# An antibody Fv against a CheY-like receiver domain

The surface covered by this antibody Fv was largely helical, with leucines, a histidine and a tyrosine lying among charged side chains. It belongs to the CheY-like receiver domain of a Pseudomonadota response regulator that also contains an AraC-type DNA-binding domain.

Target sequence: MASPLLLIVDDSKMARMMIAHIVRDLRPDWRLAEAANGAEALTMLEQEPPSLVSMDINMPGMSGLEVAGRIRLHYPEIRIVLCTANIQDAVRKTAEKAGVKFVAKPITPASVARMVALFEE

Starting Fv: VH: QVQLVQSGAEVKKPGSSVKVSCKASGGSFSRSLVSWVRQAPGQGLEYLGYIIPLRGTARYNQKFKGRVTITADKSTSTAYMELSSLRSEDTAVYYCAREPLFEIGGDSEEYWGQGTMVTVSS VL: DVVMTQSPLSLPVTLGQPASISCRSSQSLVDDFEGLFLYWFQQRPGQSPRRLIYKVSDRDSGVPDRFSGSGSGTDFTLKISRVEAEDVGVYYCMQERPGSTTFGQGTKLEIK

Every structure and every effect on binding described here came from computation, not experiment. Each mutant in this ranked series was made from, and compared with, the current lead, initially the starting Fv. Binder residues are marked HC (heavy chain) or LC (light chain), and unmarked residues are the target's. Numbering runs sequentially along each chain.

## LC F37E

LC Phe37, in CDR-L1, lay against Gly69, Arg70 and Leu73. Following F37E, the complex was predicted to be about equally stable, and the change was not kept. Glutamate retained only the Leu73 contact. Shifts elsewhere, including a new hydrogen bond from LC Glu96 to His74, may have offset the lost packing.

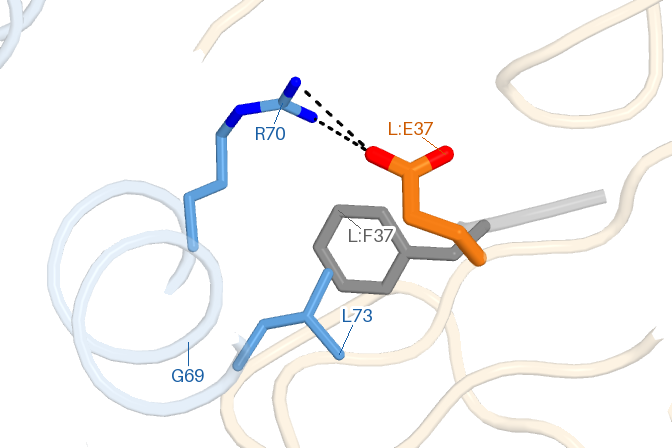
LC F37E beside Gly69, Arg70 and Leu73, with the old side chain gray, the new one orange and target residues blue. The close-ups each come from a single predicted structure, whose polar contacts are dashed; only those that persist from model to model count as bonds in the text.

## HC R55T

HC Arg55, in CDR-H2, touched Pro49 and Tyr75 and formed a salt bridge with Glu77. In the presence of R55T, modelled binding appeared enhanced, and this mutant became the current lead. Threonine kept the Pro49 contact, while HC Leu54 settled against Glu46 and Gln47. The shorter side chain perhaps allowed a closer fit that outweighed the lost salt bridge.

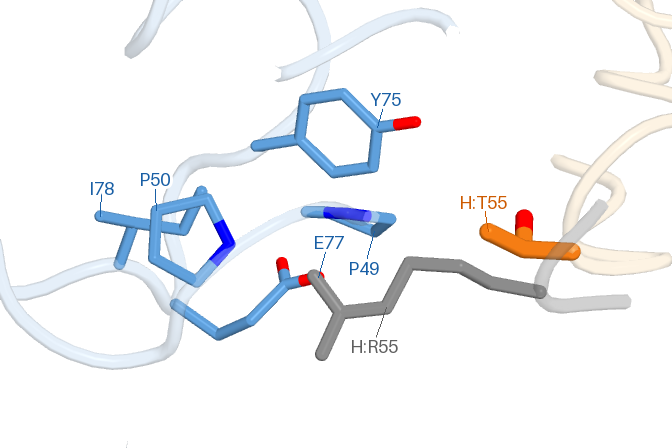
HC R55T with Pro49, Tyr75 and Glu77.

## LC G35N

LC Gly35, in CDR-L1, made no consistent contact with the target. Introducing G35N gave an improvement in predicted binding, and the change was carried forward. Asparagine rested against Glu66 and Gly69 and hydrogen-bonded to the Glu66 backbone, probably anchoring the loop to the helix where glycine had no side chain to offer.

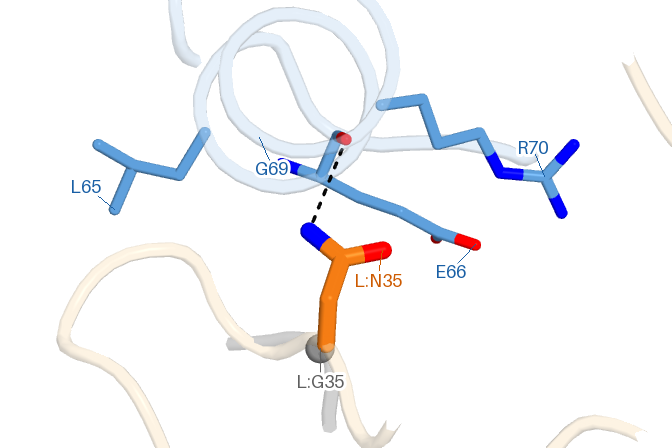
LC G35N with Leu65, Glu66, Gly69 and Arg70.

## HC P100R

HC Pro100, in CDR-H3, only grazed Glu46. Following P100R, the computed complex was more stable, making this mutant the current lead. Arginine lay along Glu46 and formed a salt bridge with it. Its length and positive charge likely turned a marginal contact into a useful one.

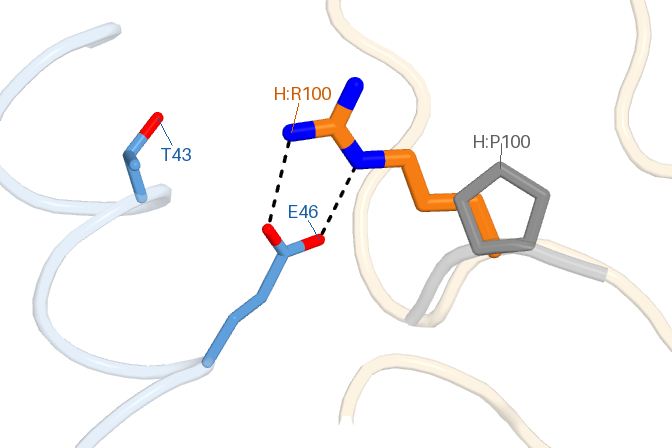
HC P100R near Thr43 and Glu46.

## LC E34G

LC Glu34, in CDR-L1, hydrogen-bonded to Ser63 and touched Leu65. With E34G present, predicted binding was enhanced, and the change was retained. Glycine merely brushed Lys93, but LC Asp32 gained a salt bridge with Arg72 and contacts with Lys97 and Val100, while HC Tyr50 lost its hold on His74. Glycine's flexibility may have let CDR-L1 place its aspartate more favorably.

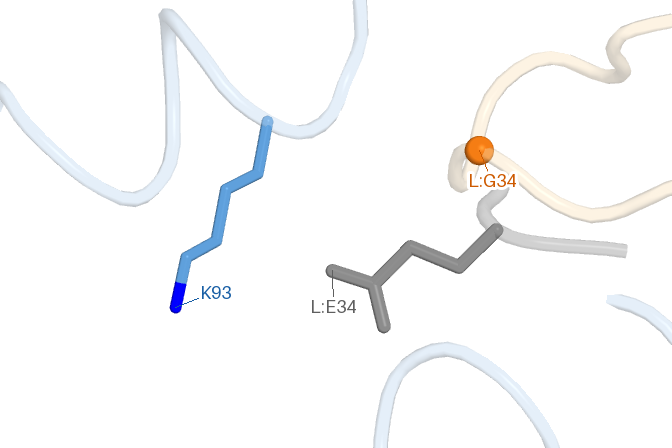
LC E34G near Lys93, with the previous binder superimposed on the new pose.

## LC E96T

LC Glu96, in CDR-L3, rested against Leu73. Introducing E96T brought a decline in predicted binding, so the current lead stood. Threonine made no lasting target contact, and the HC contacts shifted, with HC Leu33 leaving His74 and HC Arg59 leaving Pro76. The side chain was probably too short to reach Leu73.

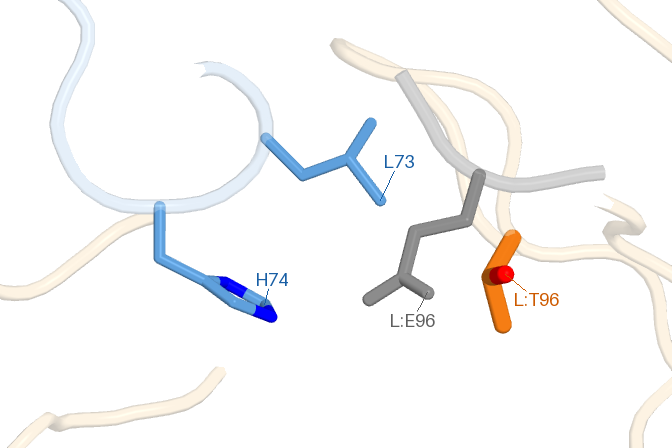
LC E96T beside Leu73 and His74.

## LC E96R

The same glutamate, lying against Leu73, was next exchanged for arginine. Following E96R, the complex was predicted to be far less stable, and glutamate stayed. Arginine also found no steady partner, and HC Arg59 lost a salt bridge with Glu77. Since both replacements gave up Leu73, the larger penalty may reflect arginine's bulk or reversed charge.

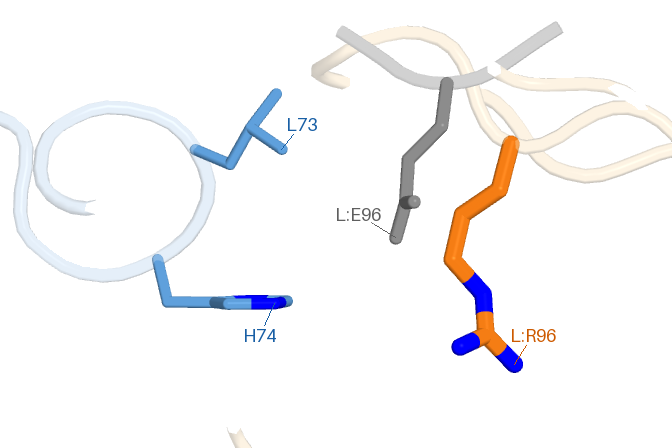
LC E96R beside Leu73 and His74.

## HC Y50N

In the current lead, HC Tyr50 of CDR-H2 only skimmed Leu73 and His74. In the presence of Y50N, modelled binding appeared essentially unaffected, and tyrosine was kept. Asparagine did not engage the target, and HC Leu33 slipped off His74. The ring had apparently been contributing little.

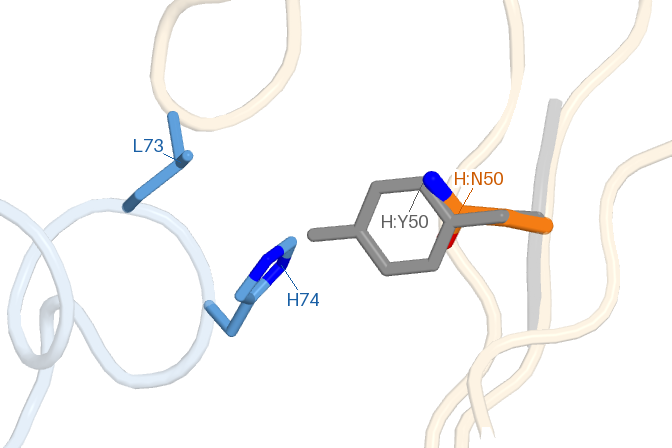
HC Y50N near Leu73 and His74.

## HC Y50E

Y50E put an acid in place of the same tyrosine, at the fringe of Leu73 and His74. It produced no real shift in predicted binding and was not adopted. Glutamate scarcely reached His74. HC Arg59 gained a hydrogen bond to the His74 backbone while HC Leu33 lost contact with that residue, so gains and losses may have cancelled.

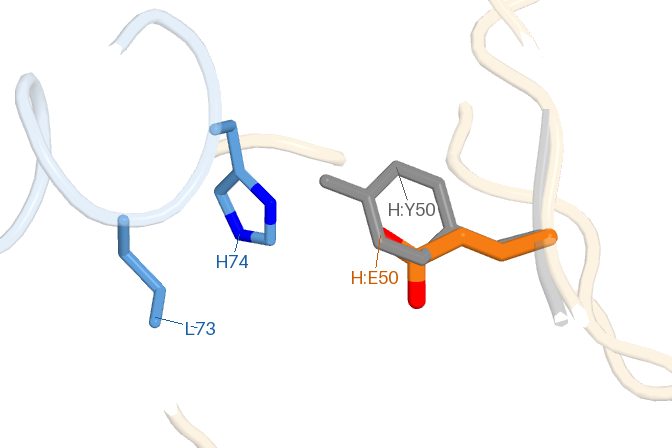
HC Y50E near Leu73 and His74.

## LC R97V

LC Arg97, in CDR-L3, made glancing contact with Leu73. Following R97V, the modelled complex was about as stable as before, and the current lead remained. Valine was just as peripheral, suggesting that neither length nor charge mattered much here.

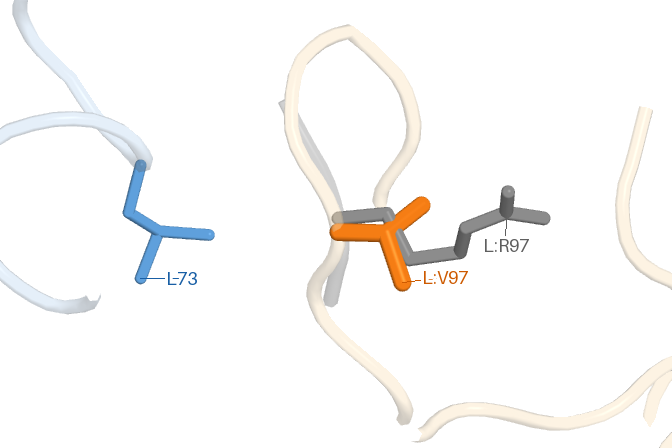
LC R97V next to Leu73.

## HC F102D

HC Phe102, in CDR-H3, sat among Leu42, Leu45, Glu46, Arg70, Ile71 and Tyr75. With F102D present, computed binding was greatly diminished, and phenylalanine stayed. Aspartate touched Leu42 and hydrogen-bonded to Thr43 but abandoned the rest of the pocket. A small, charged group probably could not replace a ring that bridged two helices through largely nonpolar contacts, especially beside acidic Glu46.

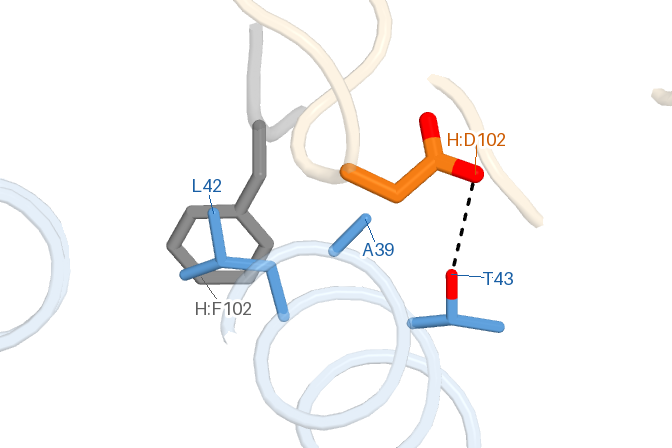
HC F102D with Ala39, Leu42 and Thr43, the previous binder superimposed on the new pose.

## HC I104V

HC Ile104, also in CDR-H3, leaned on Ala39 and Leu42. Introducing I104V left predicted binding about where it was, and the change was not kept. Valine reached both residues, so isoleucine's extra carbon seemed dispensable.

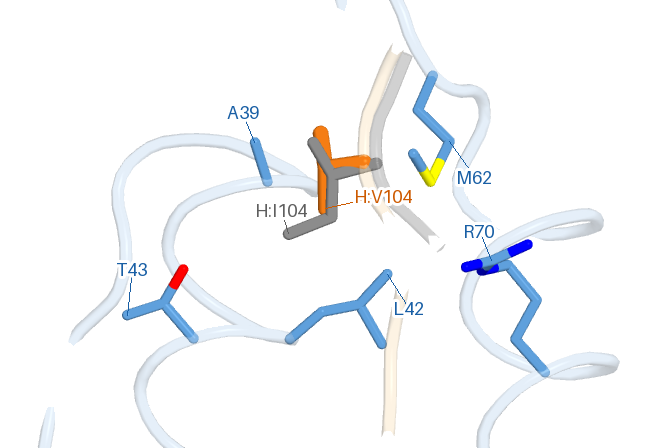
HC I104V with Ala39, Leu42 and Thr43.

## LC P98W

LC Pro98, in CDR-L3, fitted against Arg72 and Leu73. Following P98W, the complex was predicted to be much less stable, and proline was retained. The mutant could not be placed reliably on the target, so no contacts explain the result. Tryptophan may have been too large, or the loop may have needed proline's rigidity.

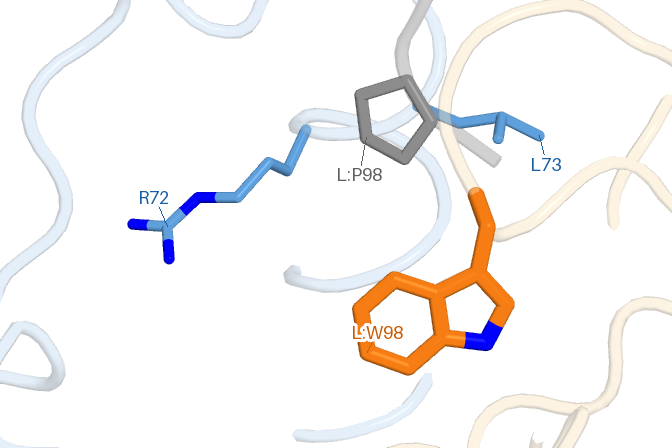
LC P98W near Arg72 and Leu73, with the mutant superimposed on the current lead's pose.

## LC F37Y

F37Y added a hydroxyl to LC Phe37, whose ring covered Gly69, Arg70 and Leu73. In its presence, modelled binding appeared largely unaffected, and the current lead stood. Tyrosine preserved those contacts and hydrogen-bonded to the Arg70 backbone. That bond perhaps only repaid the cost of removing water from the hydroxyl.

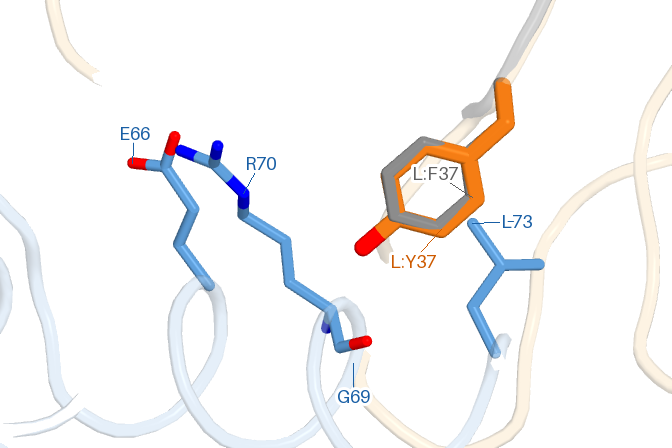
LC F37Y with Glu66, Gly69, Arg70 and Leu73.

## LC F37V

F37V replaced the same ring over Gly69, Arg70 and Leu73 with a short, branched side chain. The result was a decline in predicted binding, and the change was set aside. Valine hardly reached Leu73, and LC Pro98 came away from Arg72. Glutamate and tyrosine had both maintained the Leu73 contact, which suggests that reach mattered more than aromaticity.

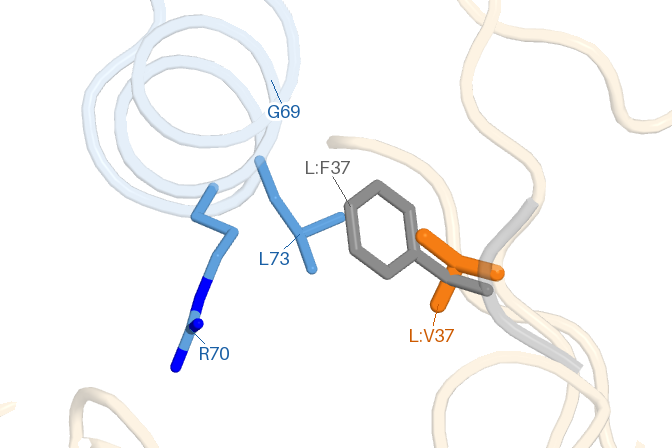
LC F37V with Gly69, Arg70 and Leu73.

## LC K55Q

LC Lys55, in CDR-L2, formed a salt bridge with Glu66 but also lay near the positive charge of Arg70. Following K55Q, the computed complex was about equally stable, and lysine remained. Glutamine hydrogen-bonded to Arg70. That bond and the relief of repulsion plausibly balanced the lost salt bridge.

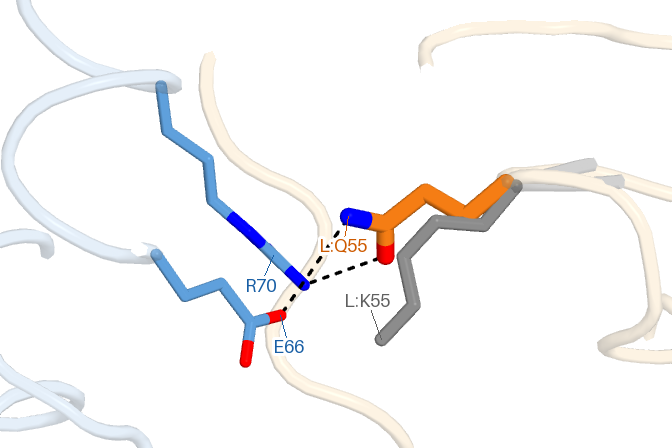
LC K55Q with Glu66 and Arg70.

## HC Y50F

Y50F removed the hydroxyl from HC Tyr50, which lightly touched Leu73 and His74. With this change present, predicted binding was much the same, and the current lead was kept. Phenylalanine only brushed His74, consistent with the position's tolerance of asparagine and glutamate.

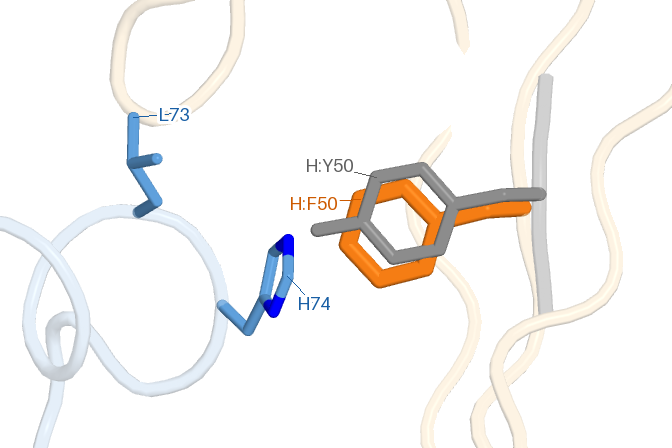
HC Y50F near Leu73 and His74.

## The final design: HC R55T/P100R with LC E34G/G35N

The best design in the series combined these four changes. It was predicted to bind far better than the starting Fv, and its interface was modelled with confidence.

Final Fv: VH: QVQLVQSGAEVKKPGSSVKVSCKASGGSFSRSLVSWVRQAPGQGLEYLGYIIPLTGTARYNQKFKGRVTITADKSTSTAYMELSSLRSEDTAVYYCARERLFEIGGDSEEYWGQGTMVTVSS VL: DVVMTQSPLSLPVTLGQPASISCRSSQSLVDDFGNLFLYWFQQRPGQSPRRLIYKVSDRDSGVPDRFSGSGSGTDFTLKISRVEAEDVGVYYCMQERPGSTTFGQGTKLEIK

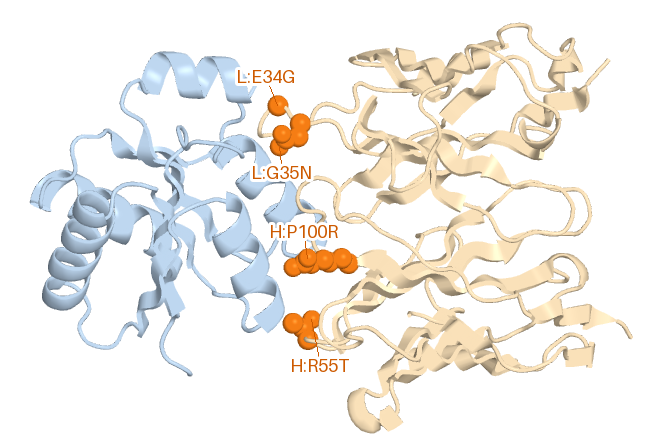
The final complex, with the target pale blue, the binder pale orange and side chains that differ from the start as orange spheres.

## What the target wants from a binder

The predictions favored a nonpolar center bordered by complementary charges. At the center, they favored a large hydrophobic side chain at HC 102, between Leu42, Leu45, Ile71 and Tyr75. Around Leu73, they favored proline at LC 98, glutamate at LC 96 and a side chain with enough reach at LC 37. HC Leu101 and LC Phe33 added packing, although neither was varied.

At the border, the models preferred arginine at HC 100 facing Glu46 and a compact threonine at HC 55 beside Pro49. They also preferred asparagine at LC 35, which in the final complex hydrogen-bonded to the Leu65 backbone, and glycine at LC 34, with nearby LC Asp32 paired to Arg72 and Lys97.

HC 50, HC 104, LC 55 and LC 97 accepted the replacements tried without predicted benefit. The predictions argued against a small acid at HC 102, tryptophan at LC 98, threonine or especially arginine at LC 96, and valine at LC 37.